# Changing a nanobody at the helix and strand face of an archaeal Lrp/AsnC regulator

An arginine stood out at this site, at the end of a target helix that lay beside a β-strand and a patch of hydrophobic side chains. The target was an archaeal transcriptional regulator of the Lrp/AsnC family, possibly just one domain of it, and the binder was a nanobody (VHH). All structures here were computer models, and binding effects were predicted from their interfaces, never measured.

Target sequence: MADKNQWKAFVLIKFGTSTHLNFARLTKEKIAKIERVKEVYGVFGRHDIIARVEAPSLESLASLIADKIRSIPGIISTETLVVGF

Starting nanobody: QVQLQESGGGLVQAGGSLRLSCAASGNTFNILAMGWYRQAPGKEREFVASITSSGRTNYADSVKGRFTISRDNAKNTVYLQMNSLKPEDTAVYYCAVWKLYIGGLLRIKDYWGQGTQVTVSS

Predicted structure:
Amino acid sequence: MADKNQWKAFVLIKFGTSTHLNFARLTKEKIAKIERVKEVYGVFGRHDIIARVEAPSLESLASLIADKIRSIPGIISTETLVVGF
Amino acid sequence: QVQLQESGGGLVQAGGSLRLSCAASGNTFNILAMGWYRQAPGKEREFVASITSSGRTNYADSVKGRFTISRDNAKNTVYLQMNSLKPEDTAVYYCAVWKLYIGGLLRIKDYWGQGTQVTVSS
């Protein structure tokens, strides 16, 4: 059944003390393979990765962040900006 | 804002059981999910289990069948029943919540407790 009600968000991701580009690239690849992750970018600045995600509910967004993204070793924080308009 | 207090950690022999509790207090509105993570010495923090406000659960493969997450929505408390404990389960266990935060734009933010030590001896 097609789901027309999708919540969209950007997940801002920060790594720990590791600064190796190889670790960053491997982590980006892991995130890109997660169901509901639509785009993933490595970035420079306050965060290390930005992921665009979609889910059928706010609860599903939270579960995606907790279970699939925050569970990846080396990620020390996430902040999720929910698309409002 | 929200504050988390873990309890129930301690020393237990291999094969034993412990029940961890995490009570959320302060601003407890709009909690979407709660979960448990652990960090052993010299290792990175890892996911253990999560439960959503609707009761949907998820577990790390290493704990499936041995650990059970549950919650009491009225008390904003999450529990972790840990059975058949192994020395490899020794870690500091952290509670976390994912909460809808409204401060201008809409955000999902995570909040963490201070952790409780679980030590499993052989």

Numbering runs sequentially along each chain and follows no antibody scheme. Each mutant was made from, and compared with, the best design up to that point, called the template.

## p.Trp98Phe

Trp98, in the nanobody's CDR3, rested against Ala66 and Arg70 on the target helix. Against the target, p.Trp98Phe made for a better predicted binder.

Phe98 kept those contacts and also reached the target's Ile65. The smaller, purely hydrocarbon ring probably settled against the helix more easily than the indole had. This mutant became the template.

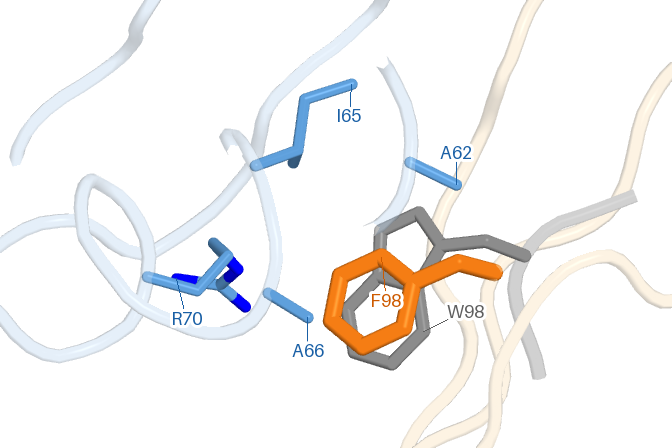
p.Trp98Phe, with the old side chain in gray, the new one in orange and target residues Ala62, Ile65, Ala66 and Arg70 in blue. Throughout, dashed lines are the polar contacts of just the one model drawn; the text goes by what most predictions agree on, which may be fewer bonds.

## p.Thr52Arg/p.Ser54Arg/p.Leu106His

In CDR2, Thr52 and Ser54 hydrogen-bonded to the target's Glu59. In CDR3, Leu106 paired backbone to backbone with target Val82 and packed against it. After these changes, the modelled interface was plausibly far less stable.

No reliable binding pose emerged. Arginines near a glutamate look attractive on paper, but they may have been too long to replace the close hydroxyl bonds, and histidine is a more polar neighbor for valine. The mutant could not separate these possibilities.

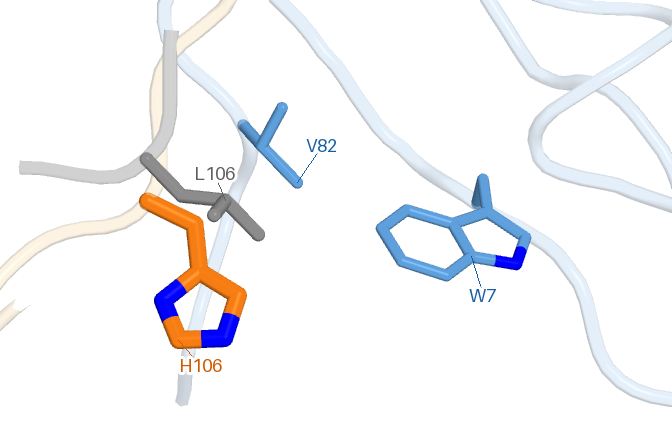
The p.Leu106His change, shown with target residues Trp7 and Val82.

## p.Arg56Leu

Arg56 of CDR2 made a hydrogen bond to Ser63 on the target helix. With p.Arg56Leu, predicted binding was likely to be poorer.

Leu56 found no lasting contact with the target. Its side chain is shorter and cannot donate a hydrogen bond, so the lost link to Ser63 was the simplest explanation.

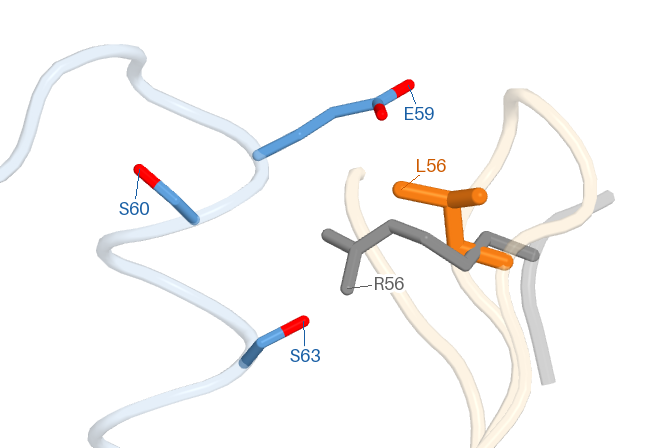
p.Arg56Leu beside target residues Glu59, Ser60 and Ser63.

## p.Asp110Ala

Asp110, near the end of CDR3, formed a salt bridge with the target's Arg70 and a hydrogen bond with its Thr78. The computed effect of p.Asp110Ala on binding was strongly unfavorable.

The complex could no longer be modelled with confidence. A methyl group offers neither a charge nor a hydrogen-bond acceptor, which suggested that the carboxylate had been an anchor between the target's helix and strand.

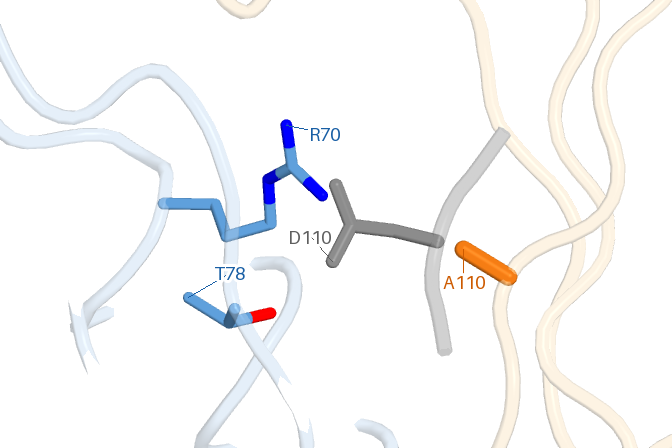
p.Asp110Ala with the target's Arg70 and Thr78.

## p.Asp110Ser

The same aspartate, with its links to target Arg70 and Thr78, was next exchanged for serine. This made for a much worse binder in the prediction.

Ser110 only grazed Arg70, and the bond to Thr78 was gone. Polarity alone was apparently insufficient, since a short, neutral hydroxyl cannot form a salt bridge.

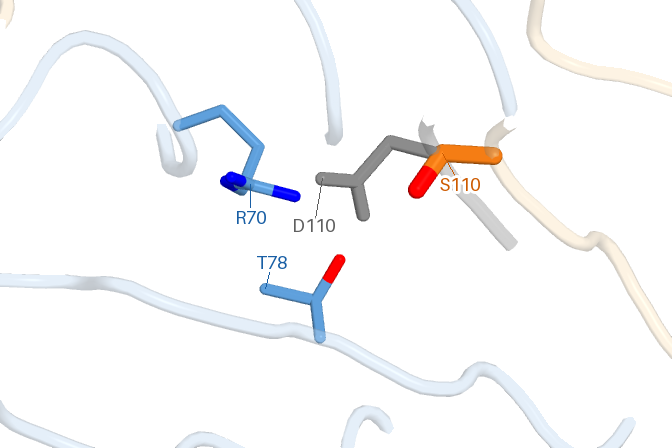
p.Asp110Ser next to target residues Arg70 and Thr78.

## p.Asp110Glu

Here the side chain linking target Arg70 and Thr78 was lengthened by one methylene. The computed interface after p.Asp110Glu was plausibly more stable.

Glu110 retained the salt bridge and the Thr78 hydrogen bond, added a bond to the Thr78 backbone, and packed against Ser77 and Thr78. Nearby, the nanobody's Ile108 picked up packing with target Thr80. The extra reach probably let the acid engage the strand more fully while still holding the arginine. Glu110 joined Phe98 in the template.

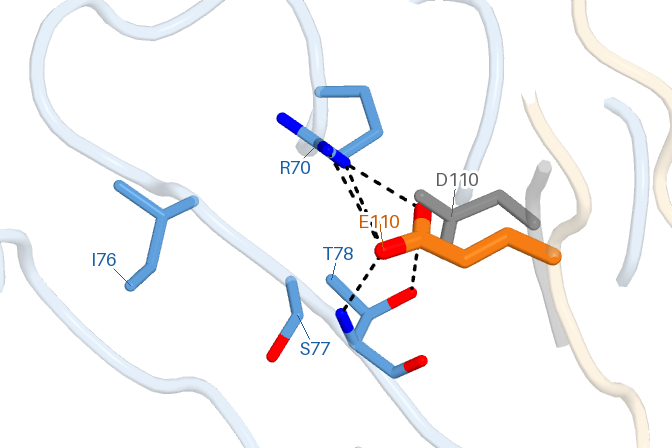
p.Asp110Glu among target residues Arg70, Ile76, Ser77 and Thr78.

## p.Ala33Val/p.Phe98Lys/p.Lys109Leu

Ala33 of CDR1 sat against target Ala62, Phe98 covered target Ile65, Ala66 and Arg70, and Lys109 of CDR3 just brushed target Glu79. With all three changed, modelled binding was likely to be far poorer.

There was no trustworthy pose to inspect. Lys98 was a reasonable suspect, because it put a positive charge on a hydrophobic patch beside Arg70, but this mutant alone could not assign the blame.

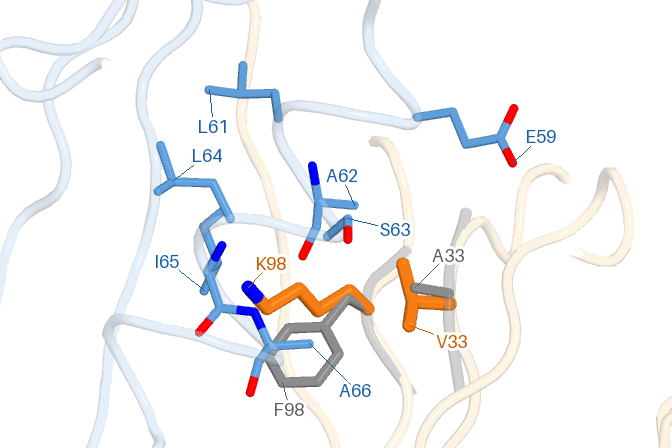
p.Phe98Lys and p.Ala33Val, laid onto the earlier design's pose, with target residues Glu59 and Leu61 through Ala66.

## p.Leu106Gly

The nanobody's Leu106 engaged target Val82 through both its backbone and its side chain. The predicted effect of p.Leu106Gly was unfavorable.

Gly106 preserved the backbone hydrogen bond but lost the packing. Other CDR3 contacts shifted: Leu105 met target Phe85 and Ile108 met Val82, while Leu100 came away from target Leu58. These gains apparently did not repay the losses, and glycine's flexibility may also have loosened the loop.

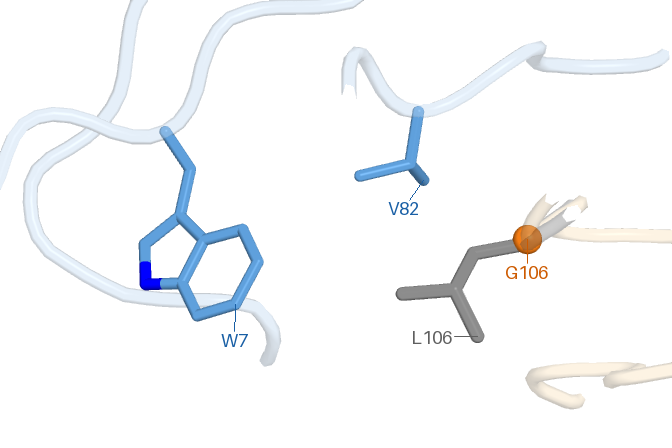
p.Leu106Gly near the target's Trp7 and Val82.

## p.Gly104Pro

Gly104 lay in CDR3 and had no persistent contact with the target. p.Gly104Pro made for an essentially unchanged predicted binder.

Pro104 stayed clear of the target too. The loop seemed to accept a more restricted backbone here without profiting from it, and the template kept its glycine.

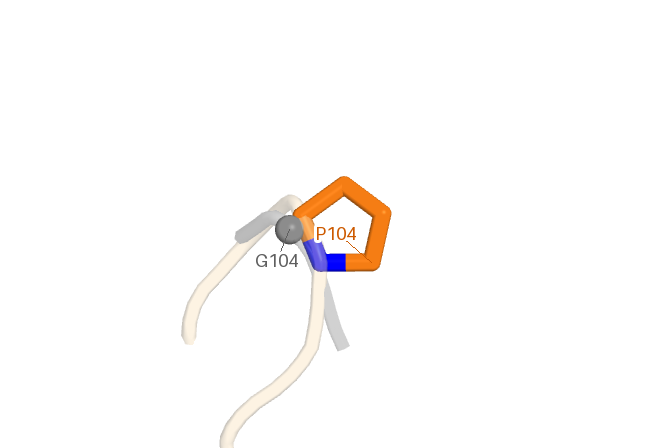
p.Gly104Pro, with no target residue close enough to be drawn.

## p.Gly55Leu

Gly55 sat in CDR2 between Ser54 and Arg56, without a steady target contact of its own. After p.Gly55Leu, the modelled interface was plausibly about as stable as before.

The leucine found no partner either. Added hydrophobic surface generally helps only when it is buried, and the change was not carried forward.

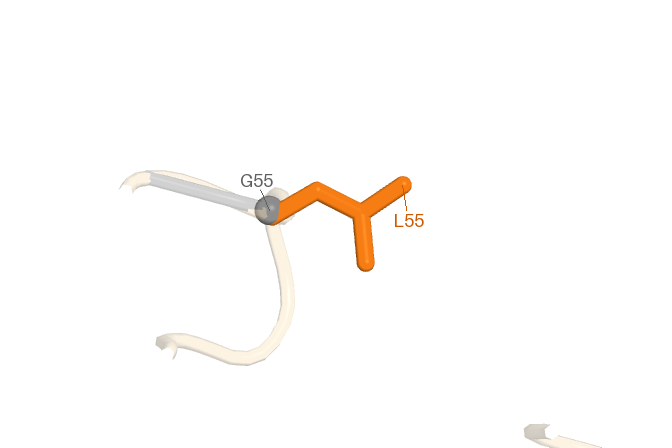
p.Gly55Leu, with no target residue near enough to show.

## p.Glu110Phe

The template's Glu110 paired with target Arg70, hydrogen-bonded to Thr78 and lay against Ser77 and Thr78. With phenylalanine there, predicted binding was likely to be much poorer.

No dependable pose was found. Aromatic rings can stack on arginine, but this one could supply neither the salt bridge nor the hydrogen bonds. Together with alanine and serine, it pointed to a need for negative charge.

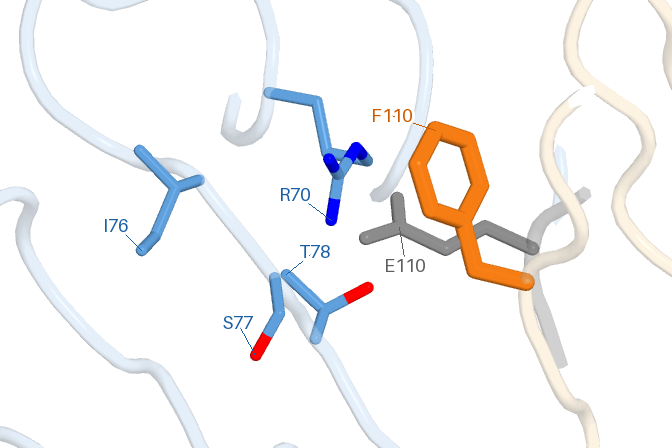
p.Glu110Phe with target residues Arg70, Ile76, Ser77 and Thr78.

## p.Leu100Phe

Leu100 of CDR3 leaned on Leu58 at the start of the target helix. The computed effect of p.Leu100Phe on binding was unfavorable.

Phe100 still touched Leu58 and also reached target Val82, so the contacts did not explain the result. The rigid ring may simply have fitted less comfortably.

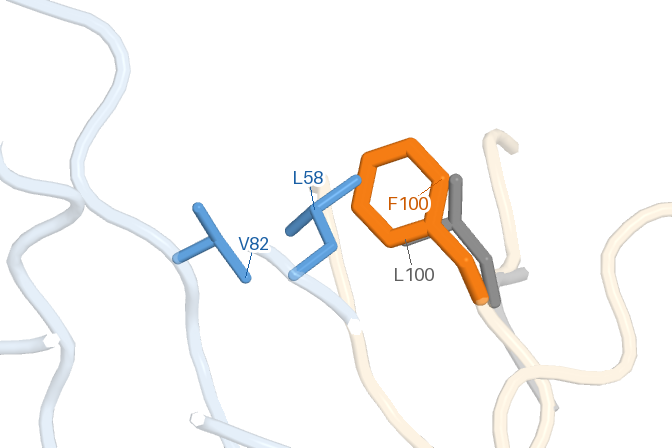
p.Leu100Phe alongside target residues Leu58 and Val82.

## p.Ile108Gln

Ile108 of CDR3 nestled against target Leu61, Ile65 and Thr80, and its backbone hydrogen-bonded to that of Thr80. p.Ile108Gln was predicted to make a far worse binder.

The model gave no convincing pose. Glutamine would bring an amide into a largely hydrophobic groove between helix and strand, where it probably shed water without finding good hydrogen-bond partners.

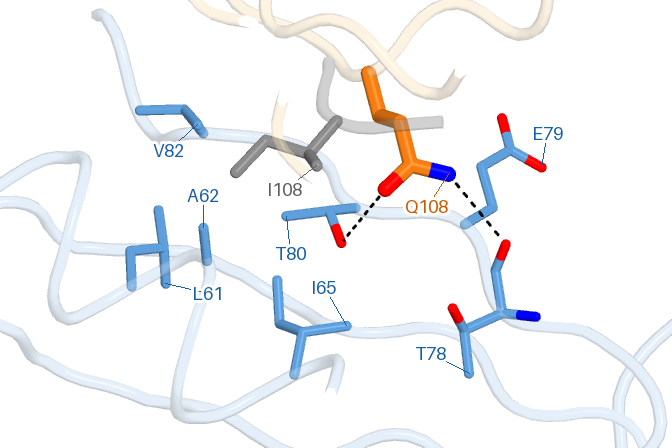
p.Ile108Gln among target residues Leu61, Ala62, Ile65, Thr78, Glu79, Thr80 and Val82.

## p.Ile108Thr

The same isoleucine, wedged against target Leu61, Ile65 and Thr80, was replaced by threonine, which is also β-branched. The predicted interface was plausibly much less stable.

Again the pose was uncertain. Branching that suits a strand was apparently not enough when the side chain was smaller and carried a hydroxyl.

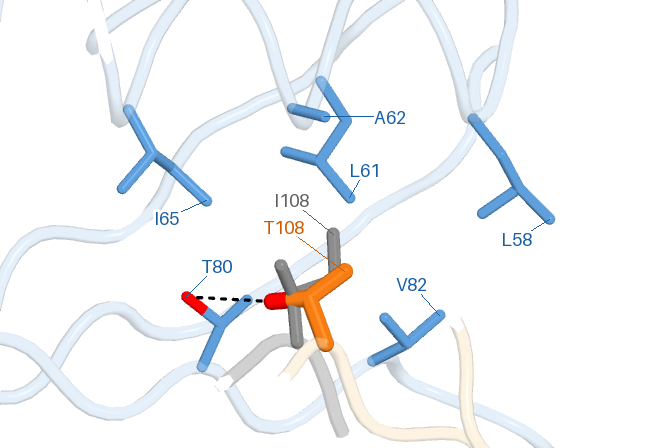
p.Ile108Thr surrounded by target residues Leu58, Leu61, Ala62, Ile65, Thr80 and Val82.

## p.Leu32Ile

Leu32 of CDR1 lay across Leu58 and Ala62 of the target helix. With p.Leu32Ile, computed binding was likely to be poorer.

Ile32 held on to Ala62 but lost Leu58. The two isomers are similarly hydrophobic, so shape was the probable cause: leucine branches farther from the backbone and carries more bulk at its tip.

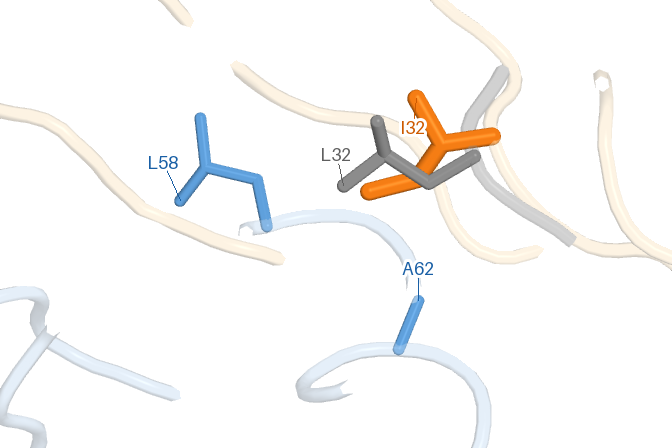
p.Leu32Ile with the target's Leu58 and Ala62.

## p.Ile108Ser

Serine was then tried in place of Ile108, the nanobody's contact with target Leu61, Ile65 and Thr80. Its predicted effect on binding was strongly unfavorable.

The complex lacked a credible pose. Glutamine, threonine and serine could all, in principle, make the backbone bond to Thr80, so the likely common fault was the loss of hydrophobic filling.

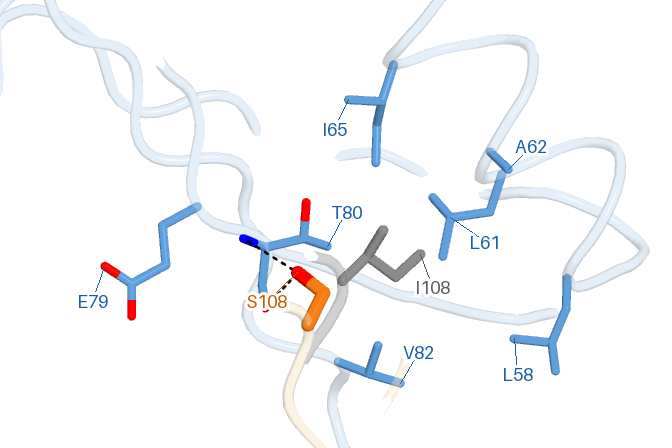
p.Ile108Ser amid target residues Leu58, Leu61, Ala62, Ile65, Glu79, Thr80 and Val82.

## p.Ala33Val/p.Leu105Ile/p.Lys109Leu

In the template, Ala33 touched target Ala62, Leu105 of CDR3 had no steady partner, and Lys109 made only glancing contact with target Glu79. Together, these changes made for a better predicted binder.

Val33 stayed on Ala62, Ile105 lightly touched target Leu81, and Leu109 packed against Glu79. The nanobody's Ile108 also gained contact with Ala62. Snugger packing along both helix and strand was a plausible reason, though no single change could be credited. All three entered the template.

Val33 and Leu109 had also been present in the mutant containing Lys98. Their acceptance here strengthened the case against that lysine.

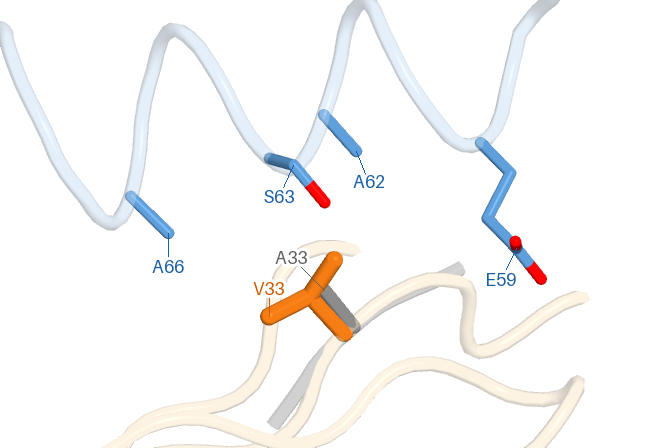
The p.Ala33Val change, shown with target residues Glu59, Ala62, Ser63 and Ala66.

## p.Ile102Val

Ile102 was a CDR3 residue with no regular target contact. After p.Ile102Val, the computed interface was plausibly about as stable as before.

Val102 likewise remained off the target. The nanobody's Arg107 lost its packing against target Glu79, at no evident cost. The template stayed as it was.

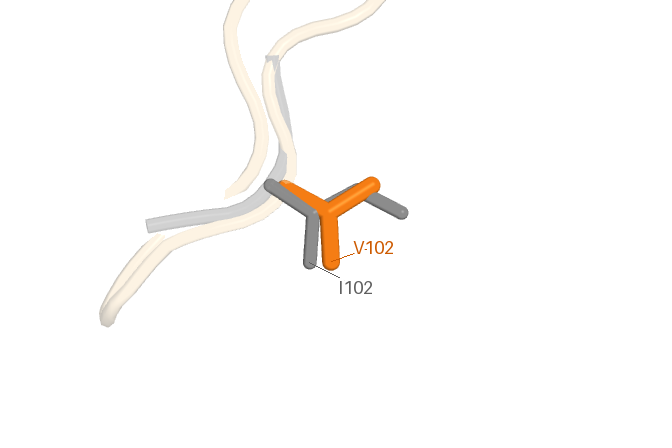
p.Ile102Val, with no target residue within drawing range.

## The best design and what the target wants

The best design was p.Ala33Val/p.Trp98Phe/p.Leu105Ile/p.Lys109Leu/p.Asp110Glu. It was predicted to bind far better than the starting nanobody, and its interface was modelled with confidence.

Final nanobody: QVQLQESGGGLVQAGGSLRLSCAASGNTFNILVMGWYRQAPGKEREFVASITSSGRTNYADSVKGRFTISRDNAKNTVYLQMNSLKPEDTAVYYCAVFKLYIGGILRILEYWGQGTQVTVSS

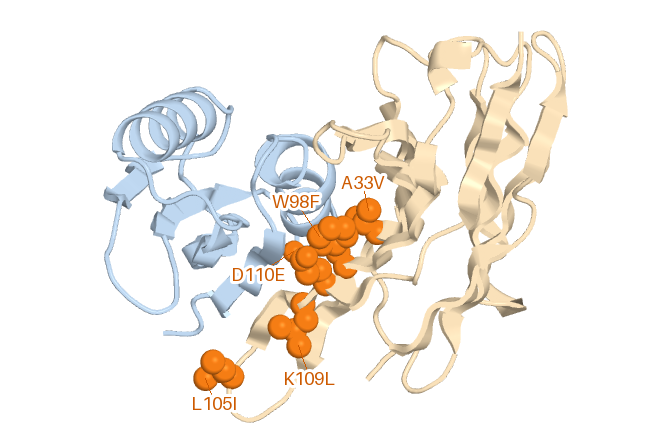
The final complex, with the target in pale blue, the nanobody in pale orange and the side chains that differ from the start as orange spheres.

The predictions favored an acid at nanobody position 110, facing target Arg70 and Thr78, with glutamate ahead of aspartate. They favored keeping hydrophobic Ile108 in the groove by target Leu61, Ile65 and Thr80, while the backbones of nanobody residues 106 and 108 paired with the target strand. Neutral replacements at 110 and polar ones at 108 were among the most damaging changes.

Around those anchors, the models preferred well-fitted nonpolar side chains: Phe98 over target Ile65 and Ala66, Leu32 and Leu100 on target Leu58, and Leu106 on target Val82. Val33, Ile105 and Leu109 were favored as a group. In CDR2, the predictions supported keeping Arg56 for target Ser63 and, less directly, the small hydroxyl residues around target Glu59.

They argued against trimming Leu106, reshaping Leu32 or enlarging Leu100, and probably against a positive charge at 98. The changes tried at nanobody positions 55, 102 and 104, which stayed off the target, made little predicted difference.